Interviewer: The starting design is a nanobody against UDP-N-acetylglucosamine acyltransferase from Stenotrophomonas.

Target: MKKFLFAAIIAASLVGCTTNPPLNFSVPNVGVSSKKIDGELKSLTVTLARPDEAKGKIPAQAQHEVPQMWQNALTEALNKMAVFRDDAPVKLSLSVKILAIDIPSFGASMTTKTIARYELIDRATGSIVYTQDVSASGEVPFNYAFAGVIRARESISRSAQNNIAQFLQALETVDISKPMFPNKQEAP

Starting nanobody: QVQLVESGGSLVQPGGSLRLSCAASGRTSSINAMGWFRQAPGKEREFVAAIFWSSGSTNYADSAKGRFTLSRDNTKNTVYLQMNSLKPDDTAVYYCAALESTLKGGVYVEKIYWGQGTQVTVSS

Predicted complex (target, then binder):
């Protein structure tokens, strides 16, 4: 009995359980936008918040892969969406600051909550022409995987995907000729 | 070291009922969840039902919902799977599983323990 199960489980454990599944932040079903932002995106940077900027926990492990994966997924989605013009006189930078990645320590259902700040910055003036804090969550039920580590990593992926998707939806209505807020971030 | 012993597997008629038991022994204080998987001939092992030990939360595969009920006896470290309205498609070896998750050096380390299995046969 246990010899067959033990051997099969050990083989699967050595291949599957010792290697966490990779995170996947790619947003599914991104289509070409019918609207254009009248600006050219020149740069996109994703960083983790400093401790004095955070709005929740940011696990130490996130420093190695999360910003780059978020940047890659967002770049991929924006390319598919084609929402920025290729040769507009206004040049923009997109700055994304991850403010929280709140993962429960352990539980049957695993929910990761993310908060990210998305800012479009006019490169000529340094003015923020759009800013929004996006909150999203990703829930993975107990029956997704018996192993909690697998549920936790999947919940991170779902939360990031949902966070990015909410930002993409917001971009459909952005008009950089009409700033959302007065300029408040400019230092003297 | 955790040992799992299943019992209760039998031959039953379609529409019948069966109750499986799984008793955990050894170092059981670190067990976070217990559940049942099954493997029919020529098929992959599949999830049936599980219970999270601290909260009592249960989850069932779609094939089990409404027909199977998972319960536990904390004083005996035992889980029970009550299987009603059994169908020929439920014929399988049923395996008990226990999930151990510990925090070691800031990283969760998990291990799954498996029982030897108990045969359930639903004959037409």
């Amino acid at each position: 009995m246990k010899k067959f199960l033990f051997a099969a489980i050990i083989a699967a454990s050595l291949v599957g359980c010792t290697t966490n599944p990779p995170l996947n932040f790619s947003v599914p079903n991104v289509g070409v936008s019918s609207k254009k932002i009248d600006g050219e995106l020149k740069s996109l940077t994703v960083t983790l918040a400093r401790p004095d900027e955070a709005k929740g926990k940011i696990p130490a492990q996130a420093q190695h892969e999360v910003p780059q994966m978020w940047q890659n997924a967002l770049t991929e989605a924006l390319n598919k969406m084609a929402v920025f013009r290729d040769d507009a006189p206004v040049k923009l930078s997109l700055s994304v600051k991850i403010l929280a990645i709140d993962i429960p320590s352990f539980g049957a259902s695993m929910t990761t909550k993310t908060i990210a700040r998305y800012e479009l910055i006019d490169r000529a003036t340094g003015s923020i022409v759009y800013t929004q804090d996006v909150s999203a969550s990703g829930e993975v039920p107990f029956n997704y995987a018996f192993a909690g580590v697998i549920r936790a990593r999947e919940s991170i992926s779902r939360s990031a995907q949902n966070n990015i998707a909410q930002f993409l939806q917001a971009l459909e209505t952005v008009d950089i000729s009409k700033p959302m807020f007065p300029n408040k971030q400019e230092a003297p | 070291q955790v040992q799992l012993v299943e019992s209760g597997g039998s031959l039953v008629q379609p529409g019948g009922s069966l109750r499986l038991s799984c008793a955990a022994s050894g170092r059981t204080s670190s067990i976070n969840a217990m559940g049942w998987f099954r493997q029919a001939p020529g098929k992959e092992r599949e999830f049936v039902a599980a219970i999270f030990w601290s909260s009592g939360s249960t989850n069932y595969a779609d094939s089990a919902k409404g027909r199977f009920t998972l319960s536990r006896d904390n004083t005996k470290n035992t889980v029970y799977l009550q299987m009603n309205s059994l169908k020929p498609d439920d014929t399988a070896v049923y395996y008990c599983a226990a999930l151990e998750s510990t925090l070691k050096g800031g990283v969760y380390v998990e291990k799954i323990y498996w029982g030897q299995g108990t045969q359930v046969t639903v004959s037409s």

How does it sit?

Designer: Every structure and effect here is predicted; none is measured. Numbering runs sequentially along each chain, without an antibody scheme. Binder Ala33, Phe37, Ala50, Ala97, Leu99 and Ile112 surround target Phe146, while binder Asn32, Phe52, Ser101 and Tyr108 meet target Phe106. In the binder's CDR3 loop, Glu110 hydrogen-bonds to the target backbone.

Interviewer: Binder Ser55, in CDR2, has no consistent target contact. Does p.Ser55Asp weaken binding?

Designer: No, it strengthens predicted binding and becomes the baseline. Asp55 grazes target Ala108. The pose shifts, bringing binder Ser57 against target Phe142 and letting binder Asn59 hydrogen-bond to target Asn143's backbone, so the benefit may be indirect.

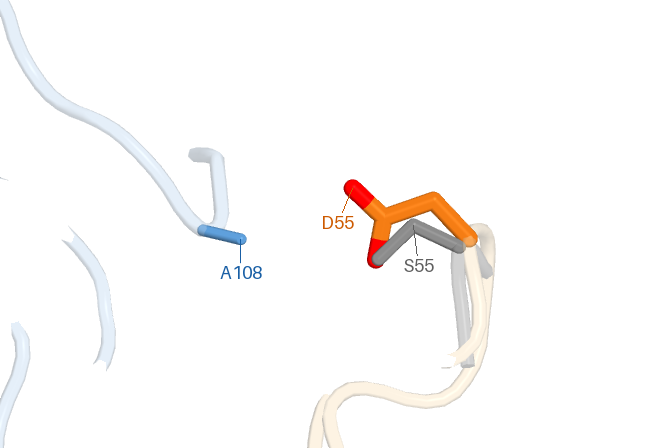
The p.Ser55Asp site by target Ala108, old binder overlaid on the new pose, with the old side chain gray, the new orange and the target blue. These views use one predicted model apiece and draw its polar contacts as dashes; the text counts only contacts that most of the models share.

Interviewer: CDR3's Lys111 brushes target Phe4. Suppose p.Lys111Thr were present. Would this be a poorer binder?

Designer: No, it is predicted to be about as good, and the baseline stays. Thr111 has no lasting contact, suggesting the lysine's touch matters little.

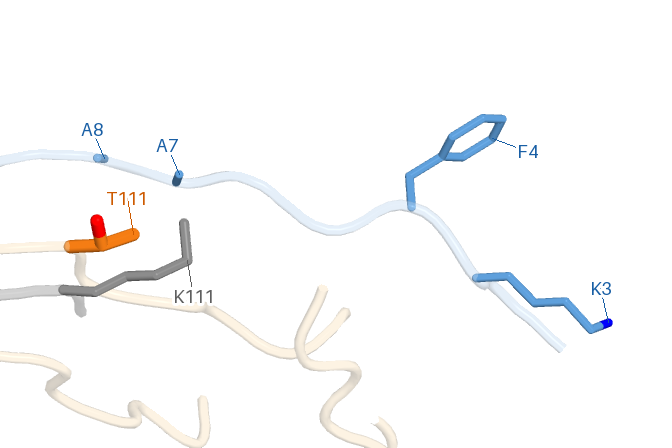
The p.Lys111Thr site with target Lys3, Phe4, Ala7 and Ala8.

Interviewer: CDR3's Ile112 rests against target Phe146. What would you expect from p.Ile112Val?

Designer: Expect much weaker binding. The variant cannot be placed reliably, so its contacts are unknown. Valine, a carbon shorter, may leave a gap beside the ring.

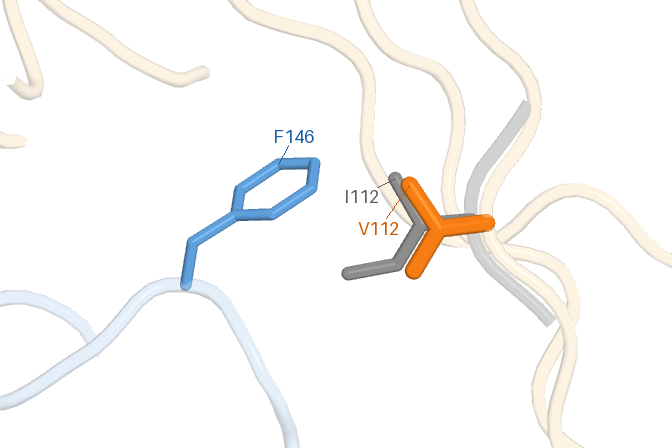
The p.Ile112Val variant overlaid on the earlier pose, beside target Phe146.

Interviewer: CDR3's Val107 contacts target Gln61. Does the p.Val107His variant hold on as well as before?

Designer: Yes, about as well in the predictions, so the baseline stands. The pose moves, but histidine still meets target Gln61, suggesting some tolerance for size and polarity here.

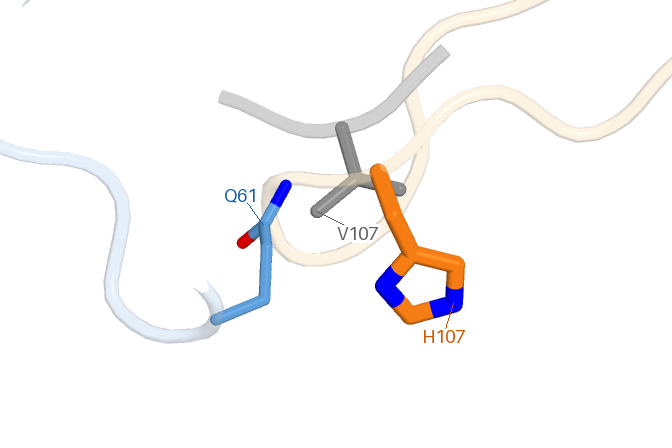
The p.Val107His site with target Gln61.

Interviewer: CDR1's Gly35 just reaches target Phe146. Does p.Gly35Ser weaken binding?

Designer: Yes, it is predicted to. Ser35 presses against that ring, and binder Tyr108 gains a hydrogen bond to target Phe106's backbone. However, binder Ala97 loses target Phe146, and binder Ser57 loses target Phe142. Even a small side chain may crowd the pocket.

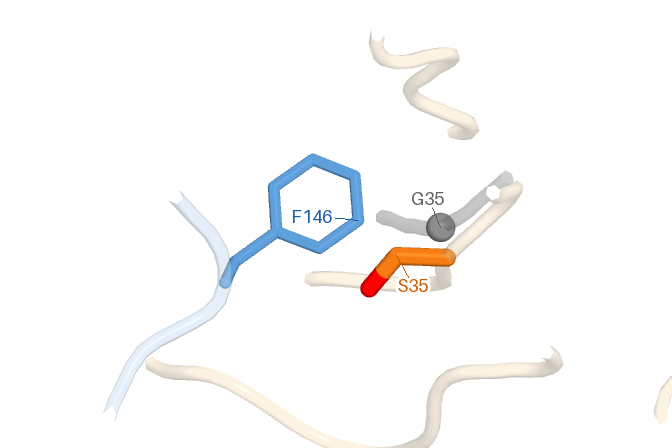
The p.Gly35Ser site with target Phe146.

Interviewer: CDR1's Ala33 touches target Phe142 and Phe146. With p.Ala33Thr, would the binder be poorer?

Designer: No, a better one by prediction, and the replacement joins the baseline. Thr33 meets the same rings, perhaps filling the space more snugly. The contacts alone don't explain the gain: in the shifted pose, binder Asn32 loses target Phe106, binder Ser57 loses target Phe142, and binder Asn59 loses its hydrogen bond.

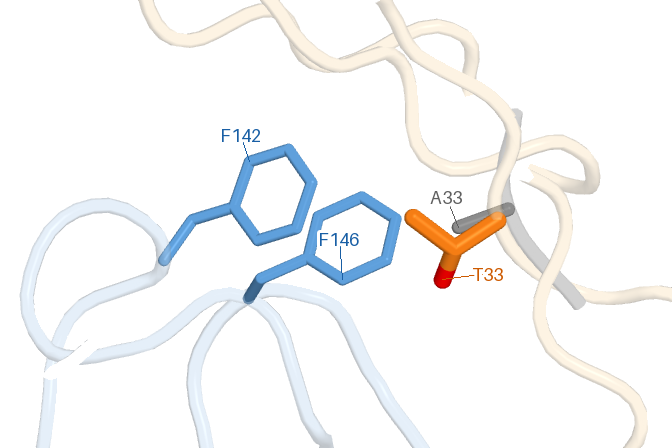
The p.Ala33Thr site with target Phe142 and Phe146, old binder overlaid on the new pose.

Interviewer: CDR2's Phe52 lies against target Gly107, Ala108 and Phe142. What should p.Phe52Ser do?

Designer: Expect weaker binding. Ser52 keeps target Ala108 and Phe142 but loses Gly107. The binder shifts, gaining some contacts while its Ala97 leaves target Phe146 and its Tyr108 leaves target Phe106. Serine probably cannot replace the broad nonpolar face of a ring.

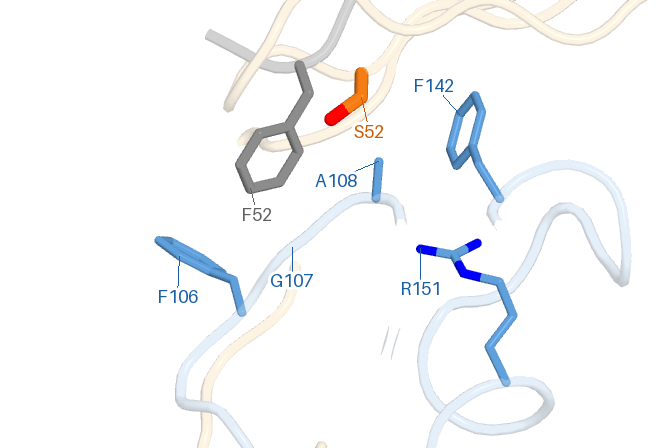
The p.Phe52Ser site with target Phe106, Gly107, Ala108, Phe142 and Arg151.

Interviewer: CDR3's Val109 makes no persistent target contact. Does p.Val109Thr hold on as well?

Designer: Yes, and even better as modelled, so it enters the baseline. Thr109 skims target Phe106, and binder Leu103 now settles against that ring. Threonine keeps valine's branched shape while introducing a hydroxyl, which may help arrange the loop.

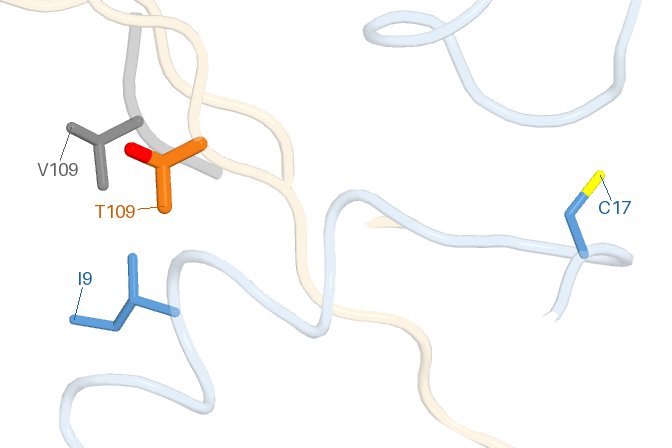
The p.Val109Thr site with target Ile9 and Cys17.

Interviewer: CDR3's Ser101 sits against target Phe106. Does p.Ser101Asn weaken binding?

Designer: Yes, predicted binding falls sharply. Asn101 still meets the ring, and binder Gly106's backbone gains a hydrogen bond to target Gln61, but binder Glu110 loses target Phe106. The larger polar group may disturb the fit around that ring.

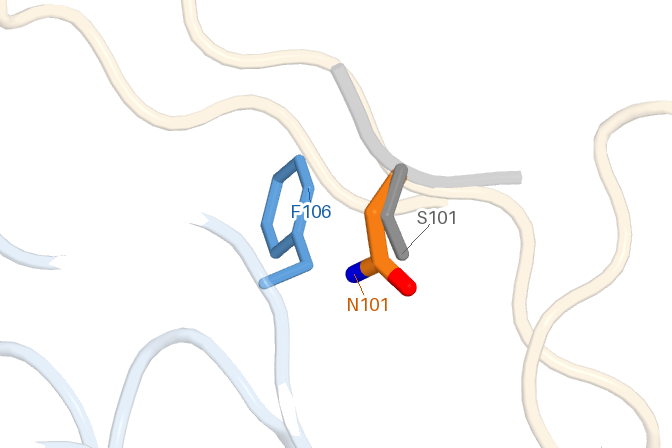
The p.Ser101Asn site with target Phe106.

Interviewer: Binder Thr109 lightly touches target Phe106. Suppose p.Thr109Ser were present. Would binding be poorer?

Designer: Yes, poorer in the predictions. The pose shifts, Ser109 has no stable contact, and binder Leu103 leaves target Phe106. Since valine and serine both trail threonine, branching and hydroxyl probably matter together.

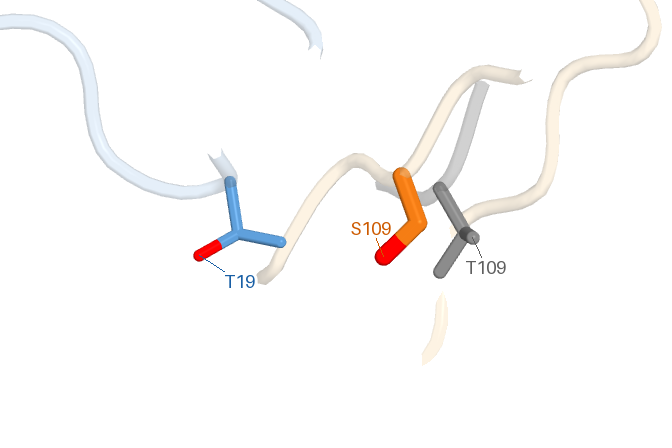
The p.Thr109Ser site with target Thr19, old binder overlaid on the new pose.

Interviewer: CDR3's Tyr108 now contacts target Ile103, Pro104, Phe106 and Ala152, and hydrogen-bonds to that proline's backbone. What would you expect from p.Tyr108Asn?

Designer: Expect far weaker binding. In an altered pose, Asn108 touches target Val149 and bonds to target Ser105's backbone. Binder Leu99 gains target Ala147, but binder Phe47 loses target Phe146 and binder Glu110 loses target Phe106. A hydrogen bond apparently cannot make up for the missing aromatic surface.

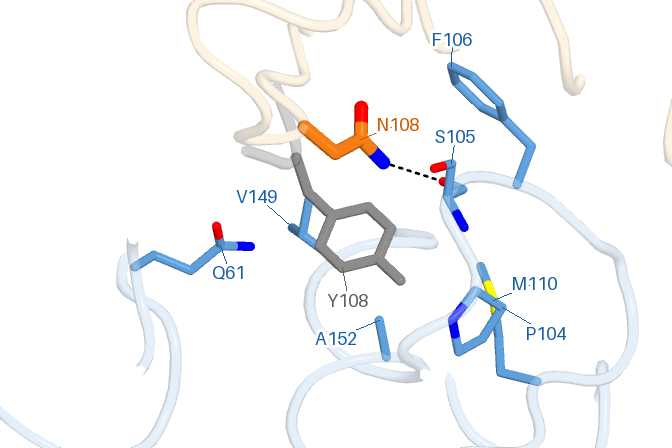
The p.Tyr108Asn site with target residues including Pro104, Ser105, Phe106 and Val149.

Interviewer: Binder Thr33 nestles against target Phe142 and Phe146. Does p.Thr33Trp hold on as well?

Designer: No, its modelled hold is much weaker. Trp33 meets both rings and hydrogen-bonds to target Phe146's backbone, yet the pose shifts, binder Ala50 and Ala97 lose that residue, and binder Asn59 loses target Asn143. The pocket seems to have room for threonine but not a bulky indole.

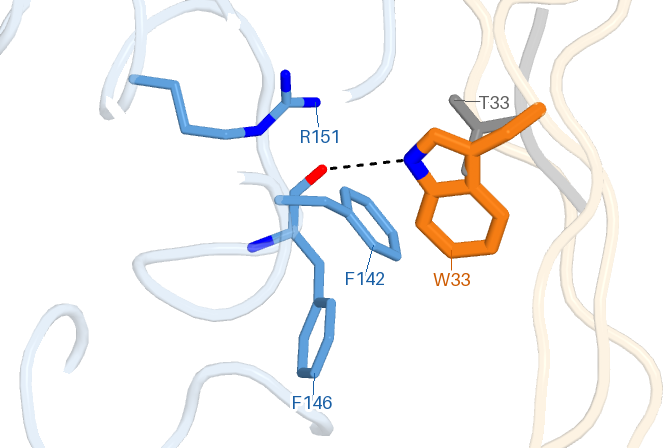
The p.Thr33Trp site with target Phe142, Phe146 and Arg151.

Interviewer: CDR3's Glu110 touches target Phe106, Ala147, Gly148 and Val149, hydrogen-bonding to the backbone of Gly148 and Val149. Does p.Glu110Gln weaken binding?

Designer: Yes, the predicted loss is large, with no trustworthy pose to inspect. A carboxylate suits exposed backbone NH groups near the start of a helix. Glutamine removes the charge and swaps an acceptor for a donor, probably undoing that anchor.

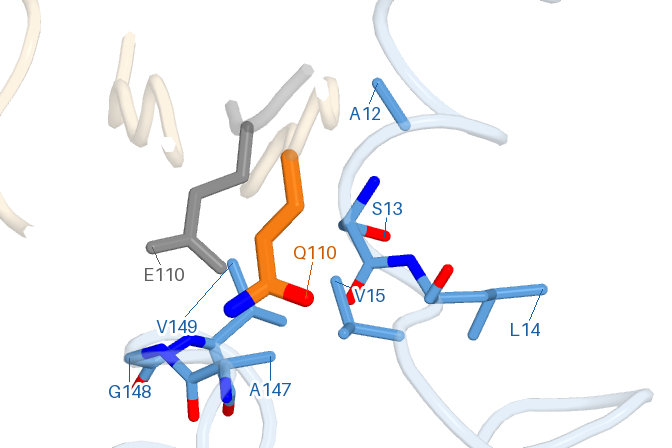
The p.Glu110Gln variant overlaid on the earlier pose, with target residues including Ala147, Gly148 and Val149.

Interviewer: Binder Tyr108 spans target Ile103, Pro104, Phe106 and Ala152, with its bond to the backbone. Would p.Tyr108Met make a poorer binder?

Designer: Yes, a poorer one as computed. The binder repositions, and Met108 meets target Phe106, Met110, Gly148, Val149 and Ala152 without the hydrogen bond. Target Phe106 gains binder Asn32 but loses binder Glu110. Nonpolar bulk may explain why methionine costs less than asparagine.

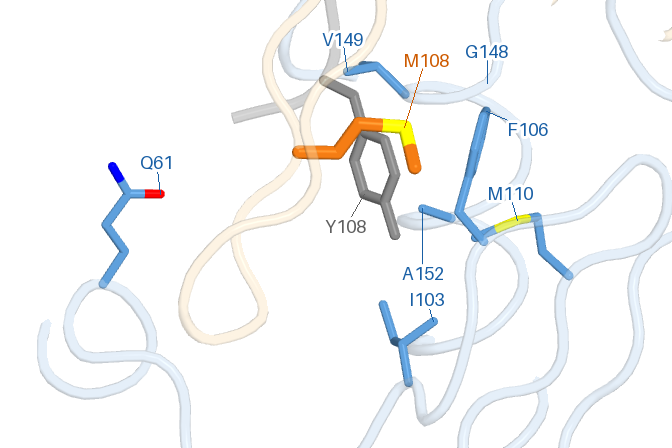
The p.Tyr108Met site with target residues including Phe106, Met110, Val149 and Ala152.

Interviewer: Binder Ser101 lies against target Phe106. What would you expect from p.Ser101Asp?

Designer: Expect much weaker binding. Asp101 scarcely reaches the ring, and binder Leu103 and Glu110 both lose it. Charge may hurt, but neutral asparagine also fares badly, so size is the likelier shared problem.

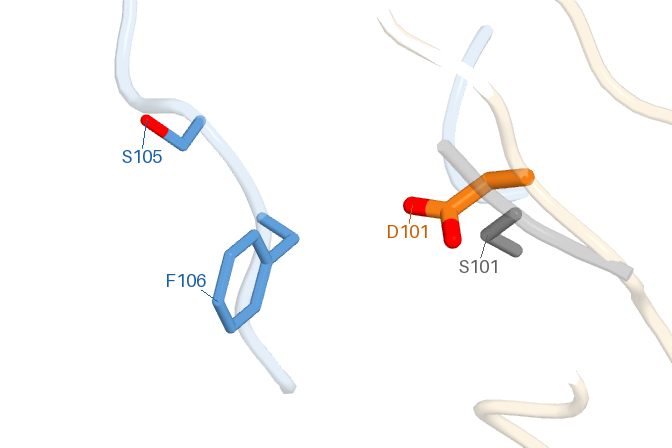
The p.Ser101Asp site with target Ser105 and Phe106, old binder overlaid on the new pose.

Interviewer: Which design comes out best overall?

Designer: The one carrying p.Ala33Thr + p.Ser55Asp + p.Val109Thr. It is predicted to bind far better than the start, with a confidently modelled interface.

Final nanobody: QVQLVESGGSLVQPGGSLRLSCAASGRTSSINTMGWFRQAPGKEREFVAAIFWSDGSTNYADSAKGRFTLSRDNTKNTVYLQMNSLKPDDTAVYYCAALESTLKGGVYTEKIYWGQGTQVTVSS

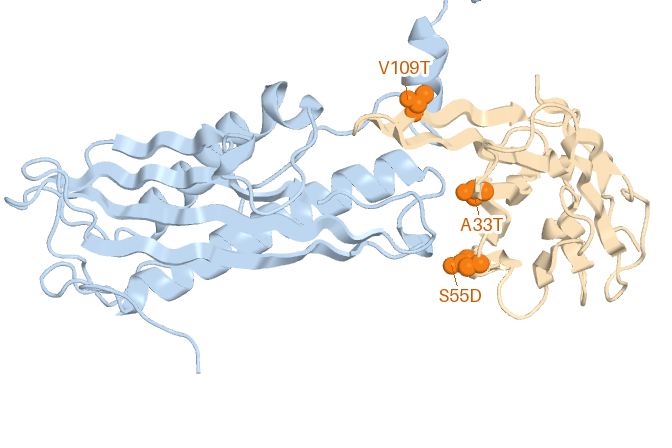
The whole final complex, target pale blue and binder pale orange, with binder Thr33, Asp55 and Thr109 side chains as orange spheres.

Interviewer: What does this target want from a binder?

Designer: The predictions favor a close, largely nonpolar fit around its exposed phenylalanines. Binder Thr33, Phe37, Phe47, Ala50, Ala97, Leu99 and Ile112 enclose target Phe146, and size matters there: glycine at binder position 35, threonine at 33 and isoleucine at 112. Binder Phe52 supplies an aromatic face reaching from target Phe106 to Phe142.

Around target Phe106, they favor the binder's small Ser101 and its Tyr108, which offers both a ring and a hydrogen bond. Binder Glu110 supplies a carboxylate for the backbone of target Gly148 and Val149. Binder Asp55 and Thr109 seem to help indirectly, while positions 107 and 111 tolerate the replacements tried.

They argue against crowding binder positions 33, 35 or 101, shrinking 52, 108, 109 or 112, and neutralizing 110. A new hydrogen bond is not predicted to rescue a variant that disrupts the fit around those rings.